Tuning a nanobody against a mycobacterial DUF2188 protein

The starting design is a nanobody that sits with all three CDR loops and part of its framework against a DUF2188 domain-containing protein from Mycobacteriaceae. Every structure and every effect on binding described here comes from computation, not experiment.

Target: MSRPDINAGAWYLRARPDGSWDVCEPTTGEAYARVTGDPETGELRVSGDPIAGEAGAEAVRRFLRQFVP

Starting design: QVQLVESGGGSVQAGGSLRLSCAASGQTSSITVMGWFRQAPGKEREGVAALITGSGVAYYADSVKGRFTVSLDNAKNTVYLQMNSLKPEDTALYYCAARDLSSLNVDGKGGKTYWGQGTQVTVSA

In silico complex, binder last:
Amino acid sequence: MSRPDINAGAWYLRARPDGSWDVCEPTTGEAYARVTGDPETGELRVSGDPIAGEAGAEAVRRFLRQFVP
Amino acid sequence: QVQLVESGGGSVQAGGSLRLSCAASGQTSSITVMGWFRQAPGKEREGVAALITGSGVAYYADSVKGRFTVSLDNAKNTVYLQMNSLKPEDTALYYCAARDLSSLNVDGKGGKTYWGQGTQVTVSA
């Protein structure tokens, strides 16, 4: 099974080997934040730039919600 | 083509535990999300728990948070649902589902969802 990147339009979430994502500016590829999940609780933690981090966490939530509408 | 085979359903008393399994086979390399839905009699089907494969990121319905845990064994292509502290309201037909997304967009374009046949969970008072 794959470890997906997520295209969130204004941001690109690049999957990391540890299961987190870097929240990247899509034209430069520069990472501004990181999103990490807790598989037991479903909580998302963000680090780095708080605006980019929250946008990244929301993109992850929307990706999952398309599966479970 | 992906096939999903559920197992582990059954009857338990309230407060008990069950572990559901869903083995995926076929063209599983492009699966990006796996999870569990349930449908109780007279109710609409609802999402219970799901995870993005390879990431450890999971979603839980509010009604099961703290009691249920979804996990994935990548080597076996198998998703599990550990159900603890079961309540009579957890009684339902539980379905495994897998999402095949050839492009990874939040708008879900190009995806296909595969469903298992369901496994019954009955929790008696």
């Amino acid at each position: 099974m794959s470890r997906p990147d997520i295209n969130a339009g204004a941001w690109y979430l690049r999957a990391r080997p540890d299961g987190s994502w870097d929240v990247c500016e899509p034209t430069t590829g520069e990472a501004y934040a990181r999103v990490t999940g807790d598989p037991e609780t479903g909580e998302l933690r963000v680090s780095g730039d708080p605006i980019a981090g929250e946008a990244g966490a929301e993109a992850v939530r929307r990706f999952l919600r398309q599966f479970v509408p | 083509q992906v096939q999903l085979v559920e197992s582990g359903g059954g009857s338990v008393q309230a407060g008990g535990s069950l572990r559901l399994s869903c083995a995926a086979s076929g063209q599983t390399s492009s699966i990006t999300v796996m999870g569990w839905f349930r449908q109780a009699p007279g109710k609409e089907r609802e999402g219970v728990a799901a995870l993005i494969t390879g990431s450890g990121v999971a979603y839980y319905a509010d009604s099961v948070k703290g009691r249920f845990t979804v996990s994935l064994d990548n080597a076996k292509n198998t998703v599990y649902l550990q159900m603890n502290s079961l309540k009579p309201e957890d009684t339902a037909l539980y379905y495994c589902a897998a999402r095949d997304l050839s492009s990874l967009n939040v708008d879900g374009k190009g995806g296909k969802t595969y469903w298992g046949q369901g496994t019954q969970v009955t929790v008696s008072a």

Residues are numbered sequentially along each chain, not by an antibody scheme. The binder's CDR1 meets the target's N-terminus, from M1 to P4. CDR2 lies across the target's G19, W21, L44, F63 and L64, while CDR3 reaches N7 and the helix carrying Q66 and F67. Each trial mutates the best design so far, called the incumbent.

What happens when G56M puts a long side chain into CDR2? Predicted binding is stronger. The glycine only skims the target's G37 to P39, whereas methionine rests against G19, G37 and P39 and forms a backbone hydrogen bond with G19. Elsewhere, the binder's N74 and R99 gain hydrogen bonds to the target backbone. The flexible, nonpolar side chain probably fills unused space, and this design becomes the incumbent.

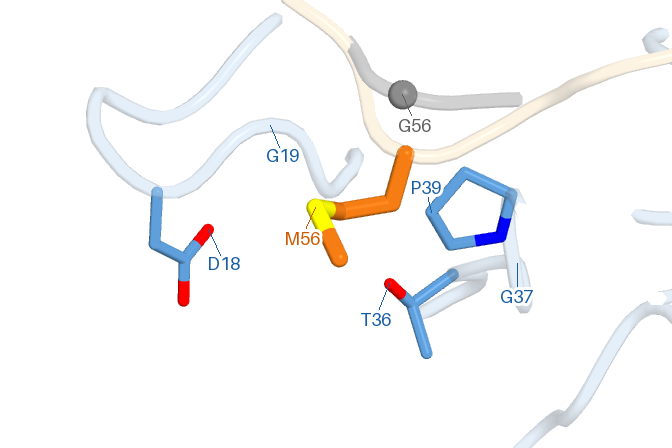
G56M is shown near the target's G19, G37 and P39, with the old side chain gray, the new one orange and target residues blue. In every panel, a dashed line is a polar contact in that particular model; the text counts only contacts that most of the models share.

How do S29D, V57T and Y59F fare together? They weaken predicted binding and leave no reliable docking geometry. In the incumbent, S29 hydrogen-bonds to the target's S2, V57 contacts W21, L44 and V60, and Y59 contacts V68. Threonine's hydroxyl may suit that greasy patch poorly, but the mutations cannot be separated.

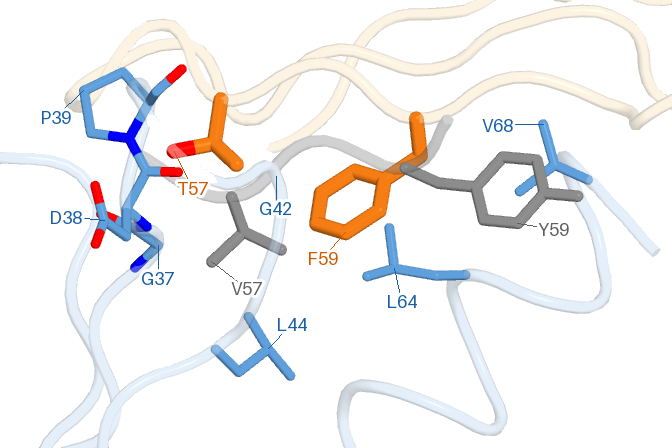
V57T and Y59F are shown with the target's L44, L64 and V68.

What does I52N do to CDR2? Predicted binding is far weaker, and the binder's placement becomes uncertain. Isoleucine sits among the target's P4, W21, F63 and L64. Asparagine brings a polar amide to this hydrophobic cluster, where it probably finds few partners to replace the water it gives up.

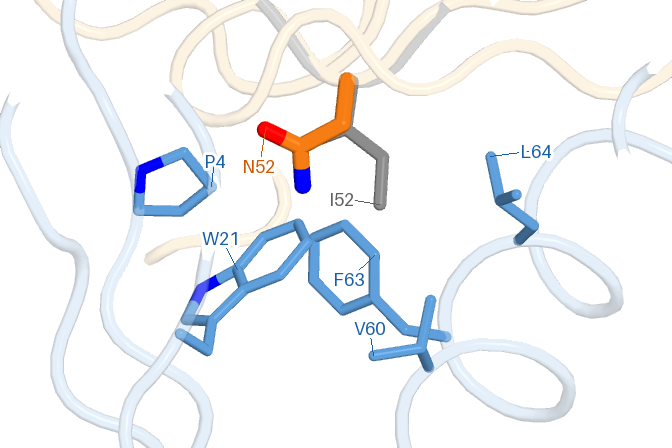
I52N, laid onto the earlier design's pose, is shown among the target's P4, W21, F63 and L64.

And G35K, in CDR1? Predicted binding becomes much weaker, with no dependable model of the complex. The glycine makes only faint contact with the target's F67. Having no side chain, it may leave room for that ring, which a long, charged lysine would crowd.

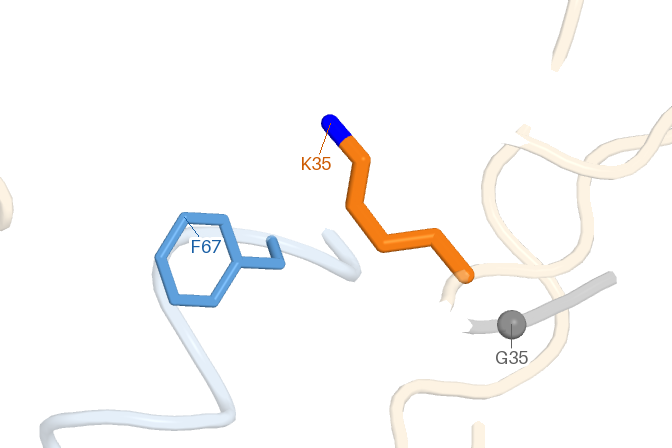
G35K is shown beside the target's F67.

What comes of combining S55A, M56L and Y59L in CDR2? The result is weaker predicted binding. Alanine keeps serine's contacts with the target's G19 and W21, and L59 trades the target's V68 for L64 and R65. L56 holds only P39, losing G37 and G19, backbone hydrogen bond included, and the binder's R99 loses its bond to Q66. Branched leucine may fit less well than methionine, though it is not tested alone.

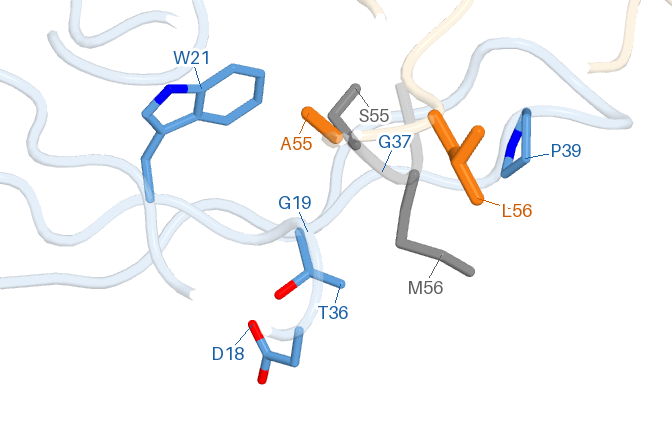
M56L and S55A are shown with the target's G19, W21, G37 and P39.

Does T32G make a difference in CDR1? Predicted binding is about the same. Threonine's contact with the target's P4 fades, but the binder's L101 takes up contact there, perhaps compensating. Hydrogen bonds to the target's M1 and N7 also disappear, at no evident net cost. The incumbent keeps T32.

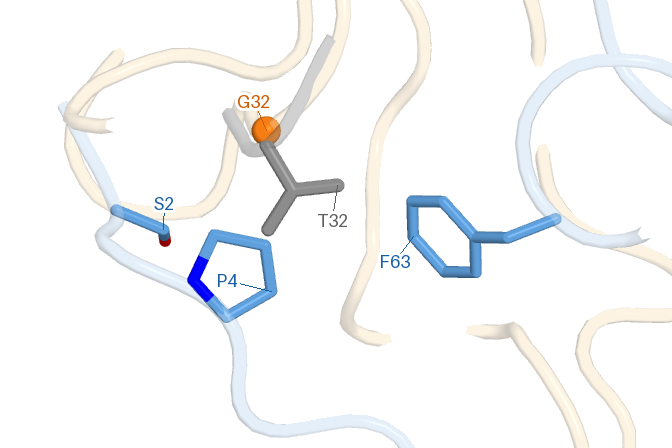
T32G is shown near the target's S2, P4 and F63.

Where do S29Y, M56I and R99Y lead? To far weaker predicted binding, without a trustworthy pose. All three replace residues that hydrogen-bond to the target: S29 to S2, M56 to G19 and R99 to Q66. R99 also lies against the target's F67. Any of these sites could account for the loss.

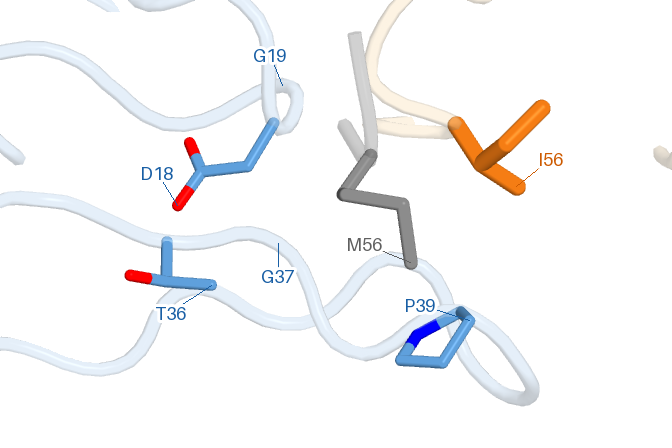
M56I is shown near the target's G19, G37 and P39.

How does CDR2 respond to G54Y? Predicted binding is much weaker, and no clear arrangement of the two proteins emerges. The glycine just grazes the target's R3 and G19. Tyrosine may be too bulky here, or the loop may need a backbone shape that glycine adopts most easily.

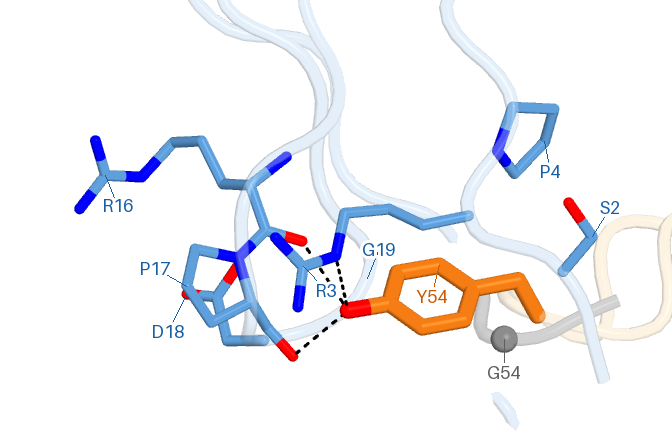
G54Y is shown with the target's R3, D18 and G19.

What about G35L, I52L and N105D together? They leave predicted binding far weaker and the pose unresolved. Leucine adds bulk at position 35, by the target's F67, and reshapes the side chain in the W21 cluster at position 52. Aspartate adds charge where N105 brushes the target's N7 and Q66. Crowding at 35 would agree with G35K, but the cause is not isolated.

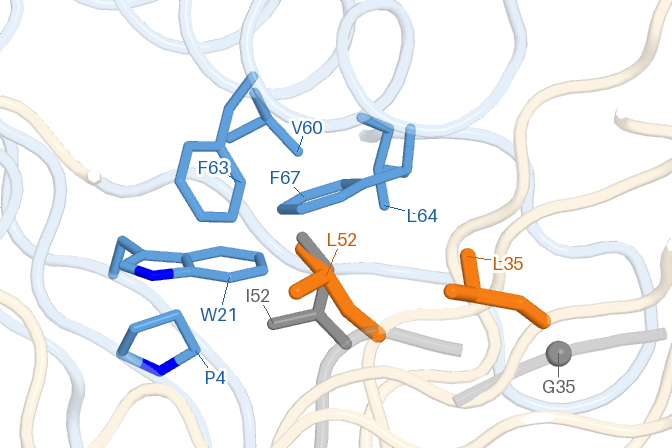
I52L and G35L are shown with the target's W21, F63, L64 and F67.

What follows from S29P, G54L and R99F? Again predicted binding is far weaker, with no credible placement. Proline lacks a backbone NH and could disturb S29's pairing with the target's S2, while phenylalanine lacks arginine's hydrogen-bonding side chain near Q66. As G54Y suggests, replacing glycine 54 might be enough by itself.

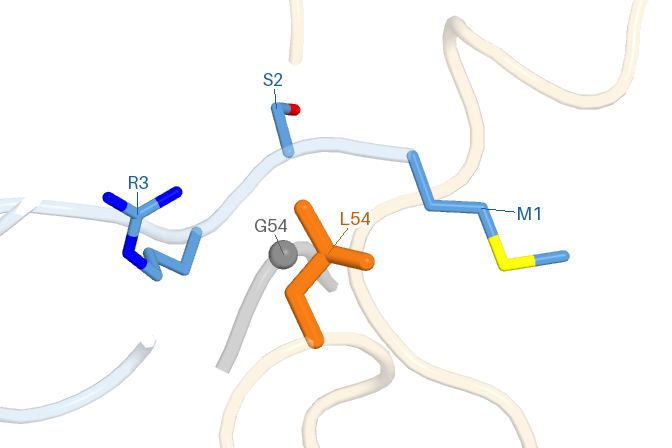
G54L is shown near the target's M1, S2 and R3.

How do M56G, L104F and T113S compare with the incumbent? Predicted binding is much weaker, and the docking is unreliable. Glycine gives up methionine's reach to the target's G19, G37 and P39, yet the starting design docks with glycine there. That hints at a contribution from CDR3, where L104 contacts the target's P4, D5 and N7, and T113 lies at the fringe of F67.

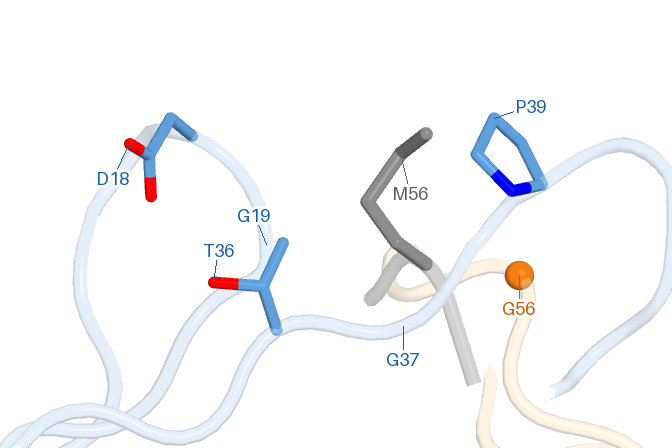
M56G is shown near the target's G19, G37 and P39.

What is the effect of S30L, I31V and Y59E? Predicted binding is weaker. L30 stays peripheral, and V31 preserves the contacts with the target's M1 and S2. E59 leaves the target's V68 for L64 and a salt bridge with R65, but the binder's own K65 now lies near that like-charged arginine. The binder's F37 and A50 also lose the target's F67, and M56 loses its hydrogen bond to G19. These costs appear to outweigh the new ion pair.

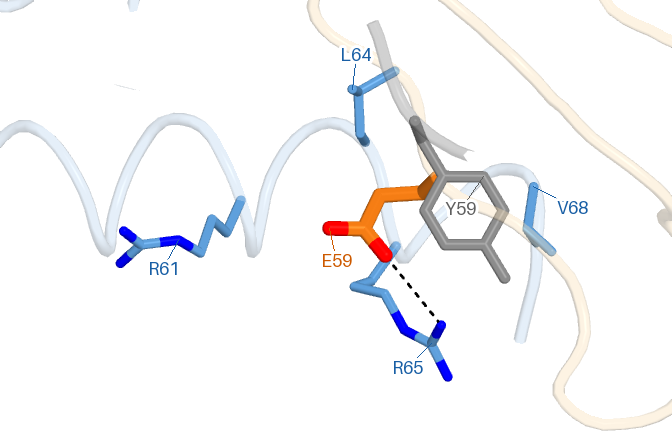
Y59E is shown with the target's L64, R65 and V68.

What do M34F, T53I and S55D bring? They bring far weaker predicted binding and no settled pose. M34 and T53 both touch the target's M1, so larger residues may crowd it, and isoleucine lacks the hydroxyl that bonds to the backbone of S2. Aspartate puts a charge where S55 meets the target's G19 and W21. Their separate shares are unknown.

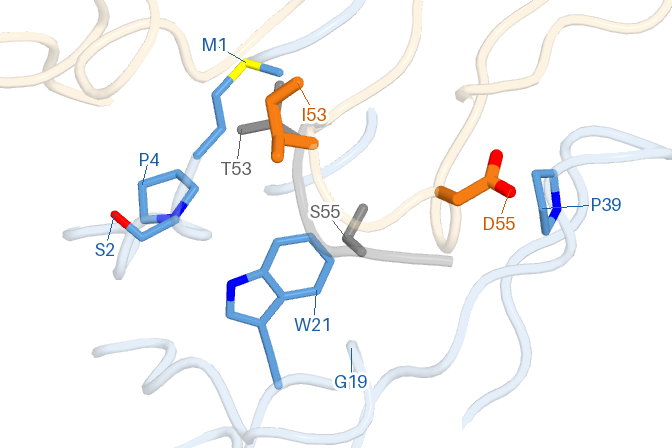
T53I and S55D are shown with the target's M1, S2, G19 and W21.

How does the design fare with M34V, T53S and D107Q? Predicted binding is far stronger. The smaller V34 and S53 both still touch the target's M1, although S53 drops the hydrogen bond to S2. Q107 removes a negative charge and stays marginal to the target's Q66. The binder's A50 gains contact with V68 and its N74 with M1, while a few other contacts go. These shifts do not clearly explain so large a gain, and all three mutations pass into the new incumbent.

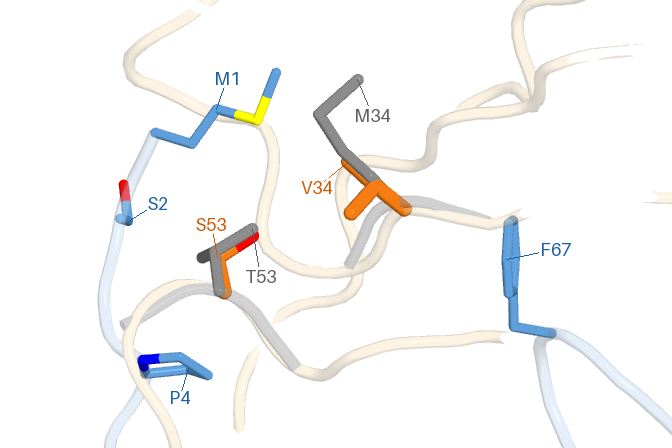
T53S and M34V are shown with the target's M1, S2, P4 and F67.

What happens with G35F, M56T and S103Y? Predicted binding turns far weaker, and the pose cannot be trusted. Rings replace small residues beside the target's F67 at position 35, and near N7 and F63 at 103, while threonine shortens the reach toward G37 and P39. Crowding at 35 is again plausible but unproven.

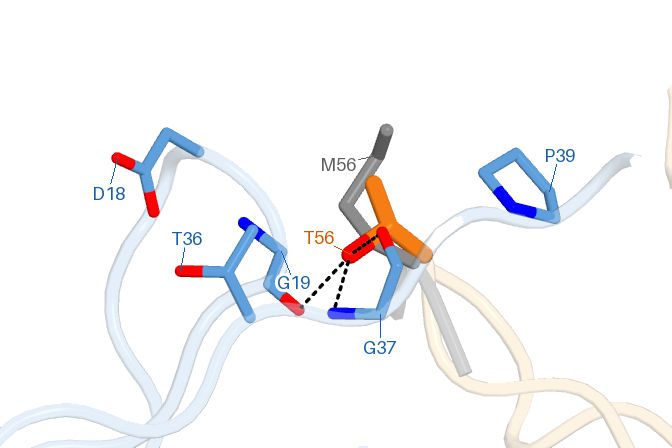
M56T is shown near the target's G19, G37 and P39.

And if S53T is paired with S102R and G108N? Stronger predicted binding results. Restoring threonine recovers the hydrogen bond to the backbone of the target's S2. R102 makes no lasting target contact, and N108 only skirts Q66. The binder's I31 gains a bond to S2 as S29 loses one, and V106 gains contact with the target's A59 and R62. Threonine offers the most direct explanation, though it is not isolated, and this trio becomes part of the incumbent.

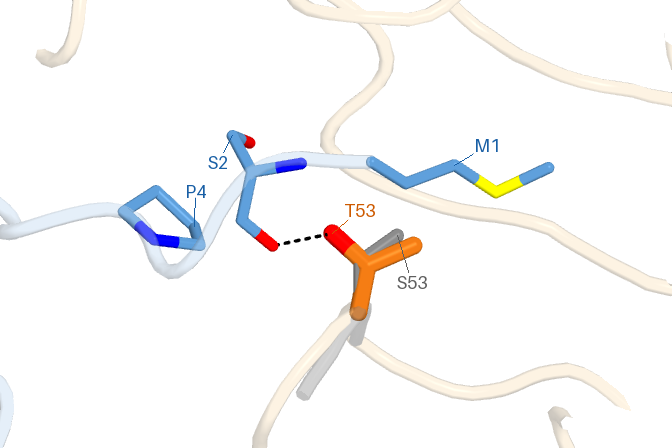
S53T is shown with the target's M1, S2 and P4.

Where do I31L, I52M and L101Y leave the design? With much weaker predicted binding and an uncertain placement. I31 holds the target's M1 and S2, I52 fills the W21 cluster, and L101 has no persistent contact in this incumbent. Methionine, like leucine, keeps position 52 hydrophobic, so isoleucine's shape may matter too, but both substitutions come with other mutations.

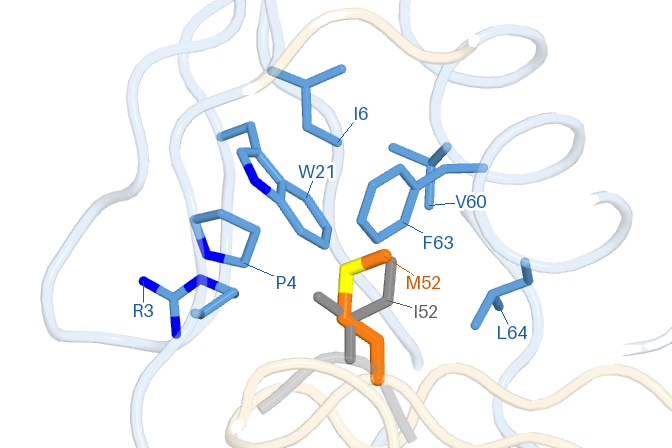
I52M is shown among the target's P4, W21, F63 and L64.

What results from T28D, S55G and N108D? Predicted binding is far weaker. D28 loses threonine's slight contact with the target's M1, and D108 remains at the edge of Q66. G55 lets go of the target's G19 and W21, and neighbouring M56 loses both G37 and its hydrogen bond to G19. Since alanine keeps the contacts at 55, a small side chain probably helps seat CDR2, although the two added charges may also count.

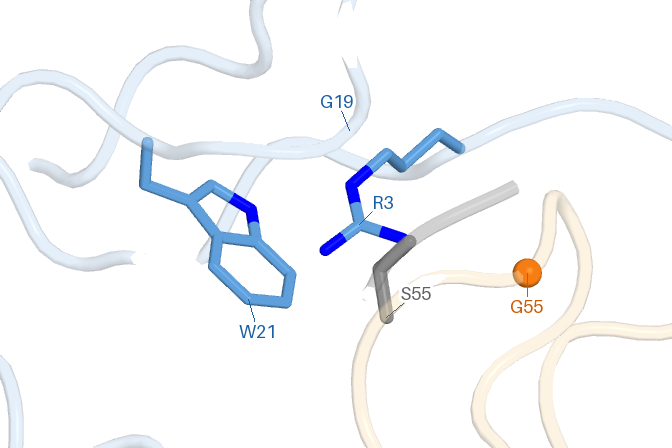
S55G is shown with the target's R3, G19 and W21.

The best design overall is the incumbent carrying M34V, G56M, S102R, D107Q and G108N, with threonine back at 53. Its predicted binding is far stronger than the starting design's, and its interface is modelled with confidence.

Final design: QVQLVESGGGSVQAGGSLRLSCAASGQTSSITVVGWFRQAPGKEREGVAALITGSMVAYYADSVKGRFTVSLDNAKNTVYLQMNSLKPEDTALYYCAARDLRSLNVQNKGGKTYWGQGTQVTVSA

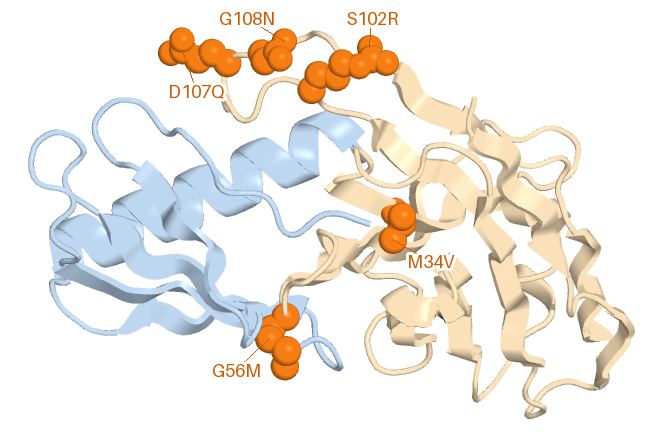
The whole final complex is shown with the target pale blue, the binder pale orange and the side chains that differ from the start as orange spheres.

The predictions favor a binder that covers this target's hydrophobic face with closely fitted side chains. In CDR2, that means isoleucine at 52 against the target's P4, W21, F63 and L64, a small side chain at 55, methionine at 56 over G19, G37 and P39, valine at 57 and tyrosine at 59. The target's N-terminus is held by the binder's I31, V34, T53 and N74, through nonpolar contact with M1 and hydrogen bonds to the backbone. The binder's V33, F37, A50, A97 and R99 surround the target's F67, and L104 and V106 pair with the backbone of N7, though none of these is tested alone.

The predictions also favor keeping glycine at binder positions 35 and 54, however light their contacts, while position 32 can do without its side chain. They argue against bulk at those two glycines, a polar residue at 52, and adding a salt bridge at the expense of contacts around the target's F67 and V68.